Researcher: The target is a DUF3870 domain-containing protein from Synergistaceae: MEMNKKTLLFGGYSQFPQGTAGHEIFKYFGIGFVVDPESGEIVEVSSTFLSDLSSRFLSSAFVGKNIRDGGVGAGIKEFEARYFCKGKKTIIAAIIDAEKSYLNYLAQ

The starting binder is a nanobody: QVQLVESGGGMVQPGGSLRLSCAASGFTFSKASMSWVRRAPGKGPEWVSTIYYGGDIINYADSVKGRFTISRDNAKNTLYLQMNSLKPEDTALYYCAARNEGSPGPHWGQGTQVTVSS

The predicted pose of the binder on its target:
């Protein structure tokens, strides 16, 4: 994947609930959206998933969607409907945290 | 044309309550993701809460959890923020923001002022 000089990274993370296997093993889930600020397109997604399969699955719900036009919400809906593993709420919270970074950037 | 109009701000004592409203028009409100963002004097923007369309997915900033409740009424095209147990640090200009497919955004309102002081 080629990084464009004009793209921006919006990161977010969330903590797994204490007393869960996710917290004992990972503590936090992290996600990053690489966005073309001119178009609003999400061109790349990174995450703290350990496996390439899980990372590619997460990316498939968001890459190509537009952060300006509700693409994060649409991606969350798609991810929620297709992801049947523990930690789903924690992952979604990290996605929301990344979008808040974008909203705060725009409000400057 | 997208319009977002915030209301319900005002002056209130610490420990008091206010309910903010954001009236929306010019887009399909029921399919929009909606957020509250605030700007305190001398500080940058602080995200407060988001409610995604469908109303099932809601998140809050840690600073407001347990005190603020975001909700929406799709029949009235209105977003709400119920603010309880208000503190002086909640003093800010409160904006709503909308993200909706088919209306290149995000769209912002002009804000409503909340002032918490004795």
């Amino acid at each position: 994947m080629e990084m464009n000089k004009k793209t921006l990274l919006f990161g977010g993370y969330s903590q797994f609930p204490q007393g869960t296997a996710g917290h004992e093993i990972f503590k936090y889930f992290g996600i990053g959206f690489v966005v073309d600020p001119e178009s609003g397109e999400i061109v790349e997604v990174s995450s703290t998933f350990l496996s390439d399969l899980s990372s590619r699955f997460l990316s498939s719900a968001f890459v190509g969607k537009n952060i300006r036009d509700g693409g994060v919400g649409a991606g969350i809906k798609e991810f929620e409907a297709r992801y049947f593993c523990k930690g789903k709420k924690t992952i979604i919270a990290a996605i929301i945290d990344a979008e808040k970074s974008y909203l705060n950037y725009l409000a400057q | 044309q997208v319009q977002l109009v915030e209301s319900g701000g005002g002056m209130v004592q610490p420990g008091g309550s206010l309910r903010l409203s954001c009236a929306a028009s010019g887009f399909t409100f029921s399919k929009a993701s909606m957020s509250w963002v605030r700007r305190a004097p001398g500080k940058g923007p602080e995200w407060v809460s988001t409610i995604y369309y469908g109303g099932d997915i809601i998140n809050y900033a840690d600073s407001v959890k347990g005190r603020f409740t975001i909700s929406r009424d799709n029949a009235k095209n209105t977003l709400y923020l119920q603010m309880n147990s208000l503190k002086p640090e909640d003093t800010a200009l409160y904006y709503c923001a909308a993200r909706n497919e088919g209306s290149p955004g995000p769209h912002w309102g002009q804000g409503t002022q909340v002032t918490v002081s004795s």

Where does it sit?

Modeller: On a mostly helical surface spanning target V72 to A107, beside a loop that includes I67 to G70. Numbering is sequential along each chain, with no antibody scheme. All structures and outcomes here are computed predictions, and real binding may differ.

Researcher: Is I57Y an improvement or a regression?

Modeller: A predicted improvement, so it becomes the reference, the best design so far. In CDR2, isoleucine only grazes target I76, E80, I92 and I96. The larger tyrosine rests against all four and hydrogen-bonds to E80, probably suiting a greasy patch with a charged edge.

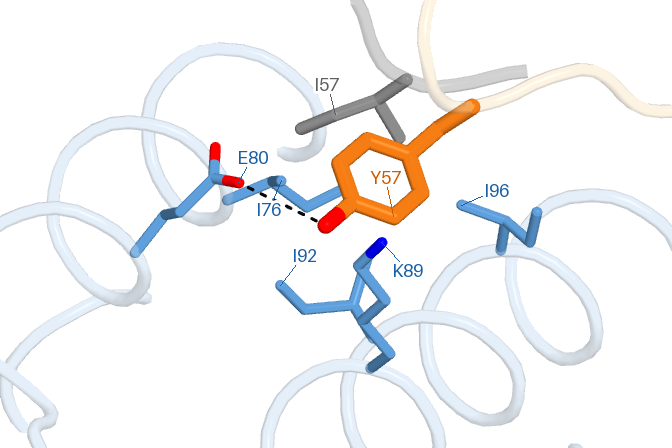
I57Y, with the old side chain gray, the new one orange, and target I76, E80, K89, I92 and I96 blue. Each close-up shows one of several predicted models, with close polar atoms joined by dashes; the text goes by what most predictions agree on, which may be fewer bonds.

Researcher: Would N100Q hurt binding?

Modeller: No, it should help, and it joins the reference. This CDR3 asparagine brushes target D69, while the longer glutamine brushes G70 too. Such light contacts don't explain the gain.

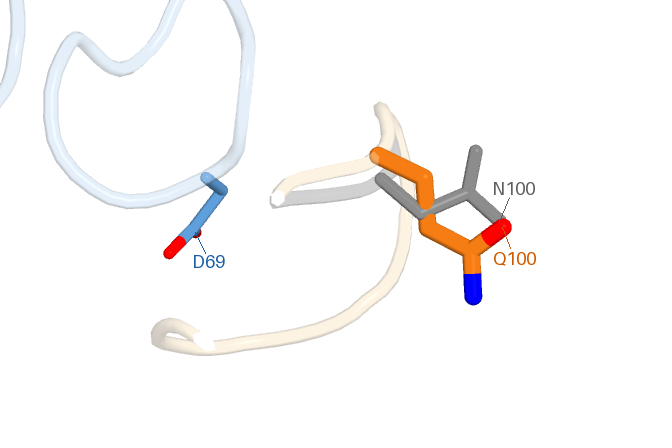
N100Q beside target D69.

Researcher: How does G54N affect the favourability of binding?

Modeller: It is predicted to go down, so the reference stands. Neither residue steadily touches the target. Glycine may allow a CDR2 shape that asparagine fits less well.

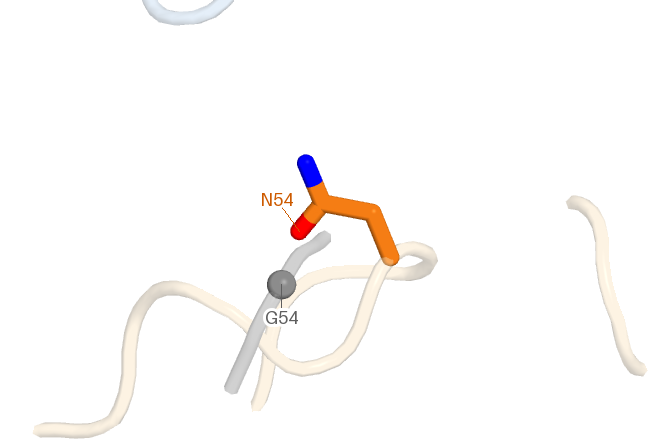
G54N, with no target residue close enough to draw.

Researcher: Which way does binding move with N59E?

Modeller: Downward, in the prediction. This CDR2 asparagine lightly touches target I96 and K100. Glutamate settles against A93 and I96, but binder Y57 loses its contact with I96. A charge may be unwelcome on that nonpolar surface.

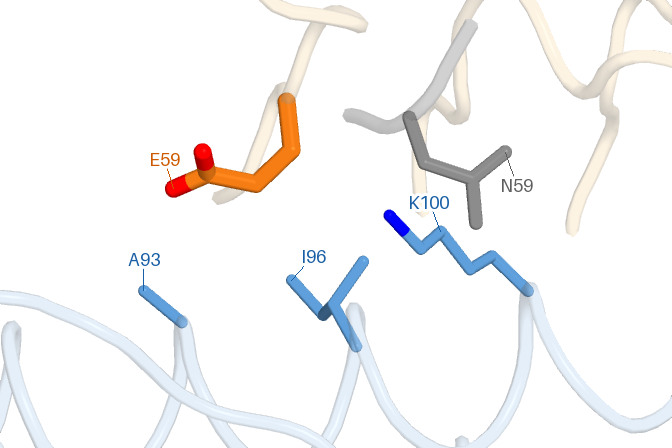
N59E near target A93, I96 and K100.

Researcher: Is S33Y better or worse than the reference?

Modeller: It is predicted to be far worse. The CDR1 serine just reaches target G73, and with tyrosine the binder cannot be placed reliably. There may be no room for a ring.

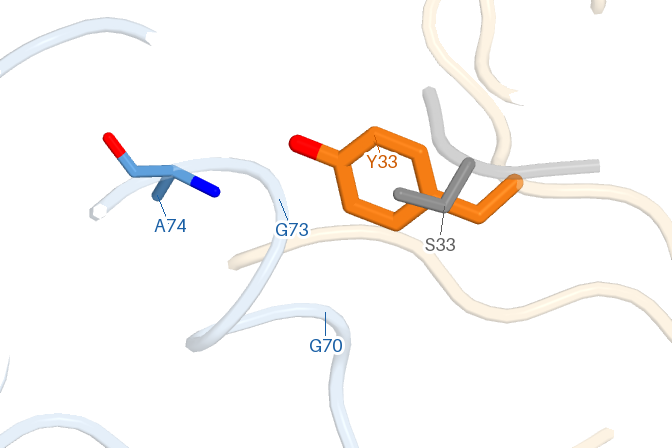
S33Y with target G70, G73 and A74.

Researcher: Would R99I weaken the binder's hold?

Modeller: Yes, it's predicted to hurt badly. This CDR3 arginine forms a salt bridge with target E99 and a hydrogen bond to the backbone of target I67. An isoleucine side chain can make neither, and the variant has no dependable binding arrangement.

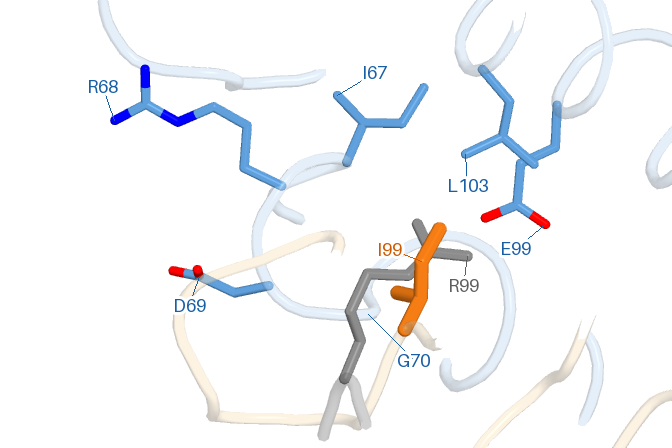
R99I with target I67 to G70, E99 and L103.

Researcher: What does K31D do to the energetics of binding?

Modeller: They are expected to become more favourable. The CDR1 lysine has no lasting contact, whereas aspartate forms a salt bridge with target K77, plausibly replacing repulsion with attraction. Elsewhere, binder Y57 slips off target I76 and I96, while binder N59 gains a hydrogen bond to the I96 backbone. The reference is now I57Y+N100Q+K31D.

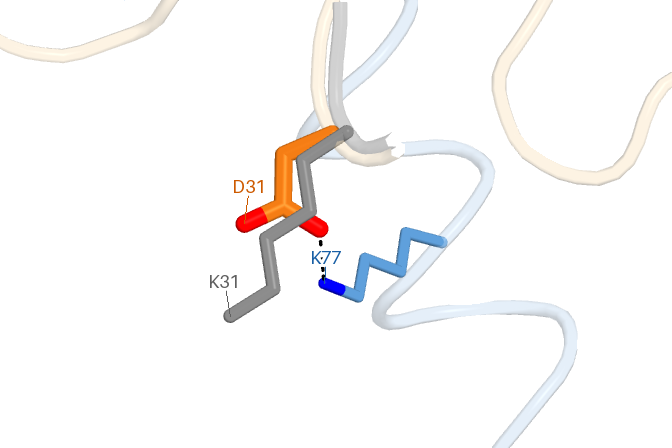
K31D beside target K77.

Researcher: In which direction does R99L take binding?

Modeller: Sharply downward, as modelled. In this reference, binder R99 lies against target G70, without its earlier polar bonds. Leucine lies against D69 instead, and a greasy side chain probably suits that acidic neighbour poorly.

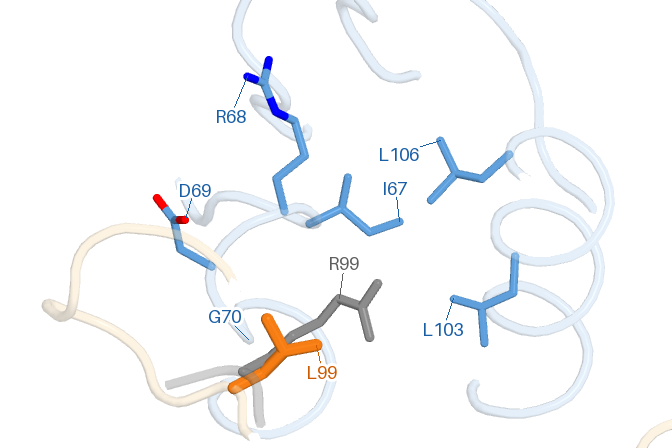
R99L with target I67 to G70, L103 and L106.

Researcher: Is R99F a step forward or back?

Modeller: A large predicted step back. Phenylalanine keeps the contact with target G70 and adds D69, but binder E101 loses its backbone-to-backbone hydrogen bond with D69. The ring may disturb how the two loops meet.

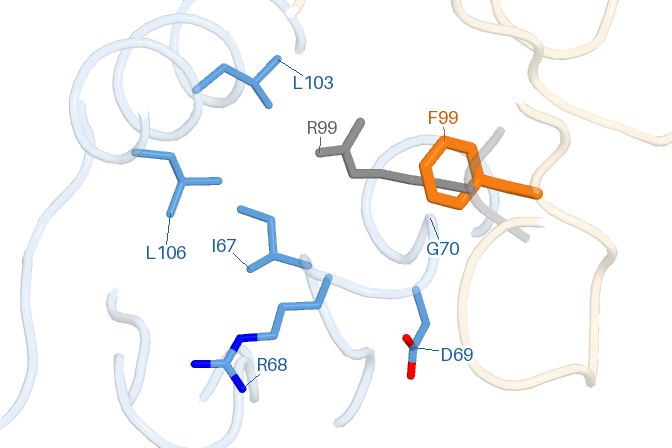
R99F near target I67 to G70, L103 and L106.

Researcher: Would Y52T harm binding?

Modeller: Yes, a severe loss is predicted. This CDR2 tyrosine covers target G73, I76, I96 and E99 and hydrogen-bonds to E99. Threonine retains only I96, apparently being too short to span the patch. The salt bridge from binder D31 also disappears.

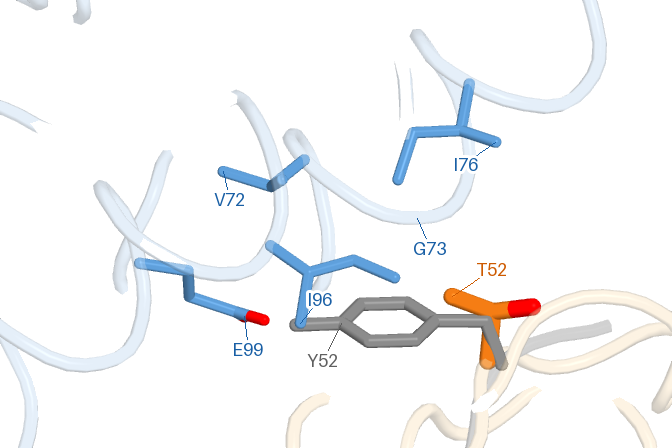
Y52T among target V72, G73, I76, I96 and E99.

Researcher: Does Q100H make binding more or less favourable?

Modeller: It is predicted to be about unchanged, so glutamine stays. Glutamine skims target D69 and G70, while histidine makes a backbone-to-backbone hydrogen bond with D69. That bond doesn't involve the ring and brings no evident net gain.

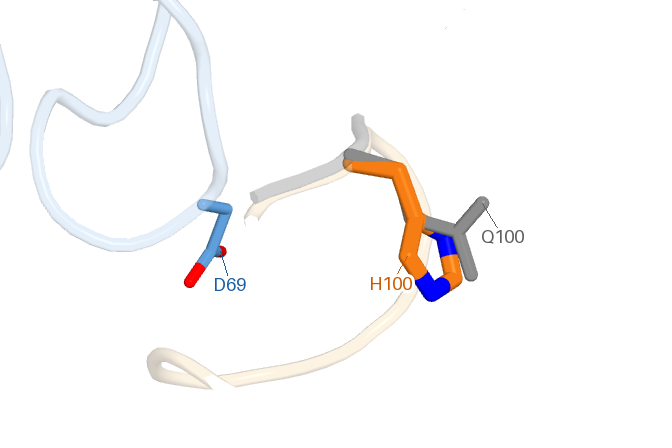
Q100H beside target D69.

Researcher: Which way does Y53R shift binding?

Modeller: Steeply down, by prediction. The CDR2 tyrosine leans on target K77. Arginine touches both K77 and G73, but the bridge between K77 and binder D31 is lost. Placing a positive charge beside that lysine is the likely cost.

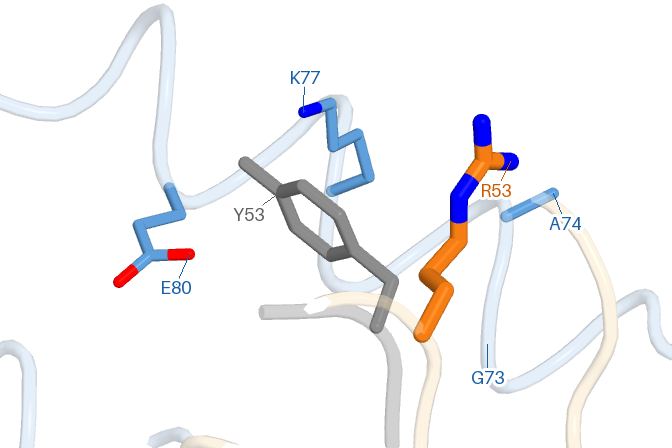
Y53R with target G73, A74, K77 and E80.

Researcher: Is N59L an improvement or a regression?

Modeller: A predicted regression. Leucine keeps asparagine's contacts with target I96 and K100 but cannot hydrogen-bond to the I96 backbone. Glutamate also lacks a side-chain donor, so a neutral amide may fit best, although the reference it was compared with lacked that bond too.

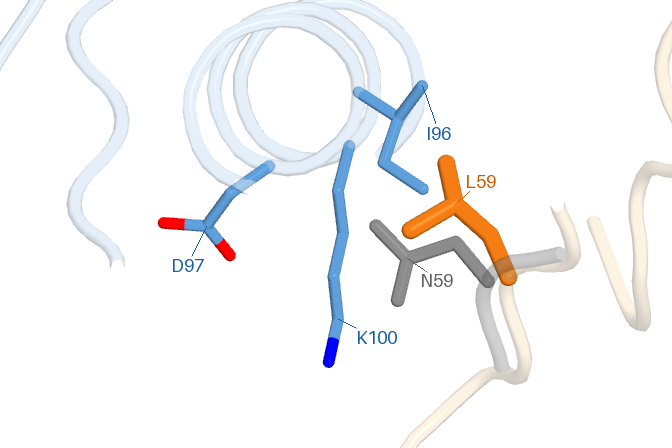
N59L near target I96, D97 and K100.

Researcher: Would Y57N hurt how the binder sticks?

Modeller: Yes, it is expected to hurt greatly. Asparagine still hydrogen-bonds to target E80 and touches I92, but no longer nestles against E80, and binder D31 and N59 lose their polar bonds. Since isoleucine also trails tyrosine, this position seems to need both bulk and a polar tip.

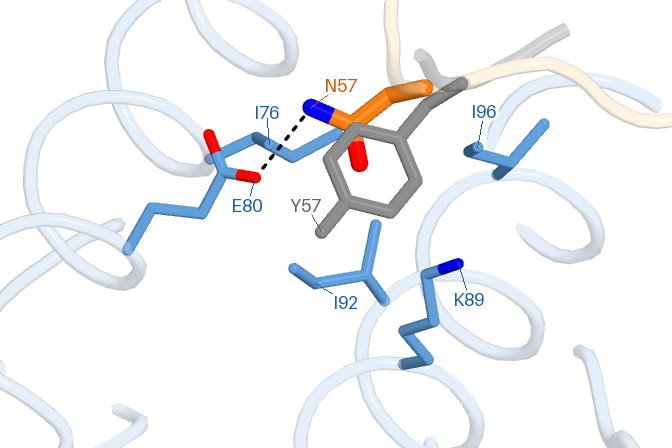
Y57N with target I76, E80, K89, I92 and I96.

Researcher: How is the favourability of binding affected by G105E?

Modeller: It falls a long way in the prediction. This CDR3 glycine's backbone hydrogen-bonds to target D69. Glutamate makes no stable contact, though binder G102 picks up a bond to D69. Charge repulsion or a reshaped loop could be responsible.

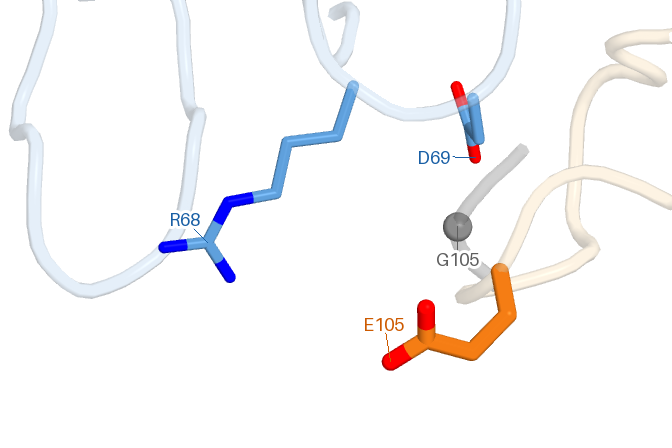
G105E near target R68 and D69.

Researcher: Does S103Y move binding up or down?

Modeller: No real change is predicted, and serine stays. Both residues only graze target D69 from CDR3, so the ring seems to find little to engage.

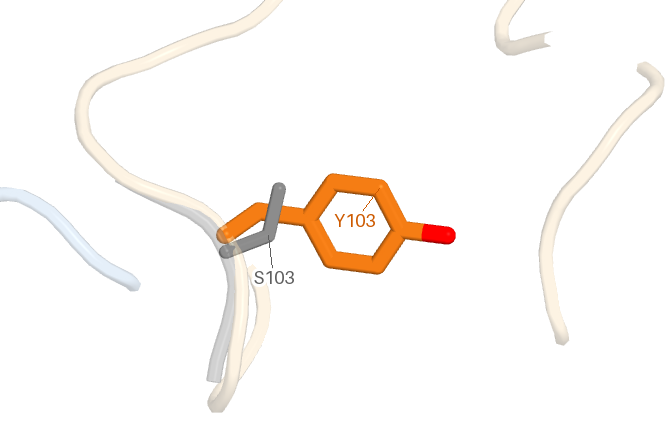
S103Y, with no target residue near enough to show.

Researcher: Is R99H a gain or a loss against the reference?

Modeller: A large predicted loss. Arginine rests on target G70, which histidine hardly reaches. Like isoleucine, leucine and phenylalanine, histidine lacks arginine's length and dependable positive charge, which may matter near target D69 and E99.

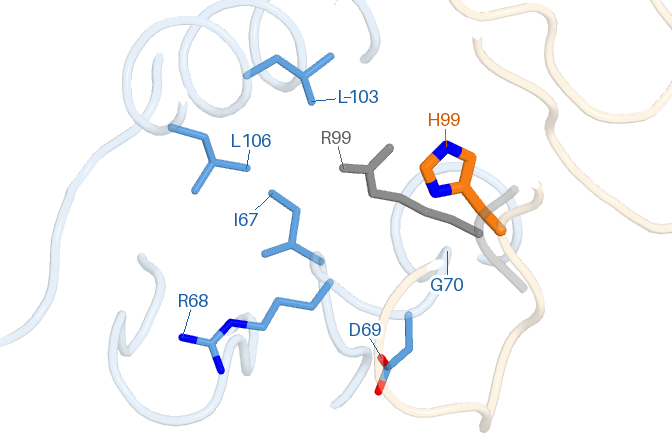
R99H with target I67 to G70, L103 and L106.

Researcher: Which design ranks best overall?

Modeller: K31D+I57Y+N100Q, predicted to bind far better than the start, with moderate confidence in its interface. Its sequence is: QVQLVESGGGMVQPGGSLRLSCAASGFTFSDASMSWVRRAPGKGPEWVSTIYYGGDYINYADSVKGRFTISRDNAKNTLYLQMNSLKPEDTALYYCAARQEGSPGPHWGQGTQVTVSS

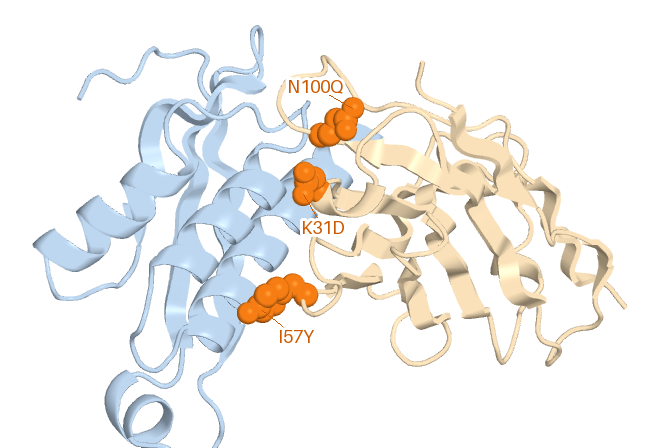
The whole final complex, with the target pale blue, the binder pale orange and the side chains of K31D+I57Y+N100Q as orange spheres.

Researcher: What does this target want from a binder?

Modeller: The predictions favour CDR2 tyrosines against the helices: binder Y52 across target I76 and I96 with a hydrogen bond to E99, binder Y53 against target K77, and binder Y57 against target I92 with a hydrogen bond to E80. They also favour an acid at binder position 31 to pair with target K77, and asparagine at 59 near target I96. Binder framework residues W47, Y60 and D62 meet target K100, though no mutation tests them.

In CDR3, the predictions favour arginine at 99, glutamine or histidine at 100, and glycine at 105, with the binder's backbone hydrogen-bonding to target D69. They argue against positive charge near target K77, glutamate at binder 59 or 105, leucine at 59, asparagine at 54, a bulky ring at 33, smaller side chains at 52 or 57, and replacing binder R99.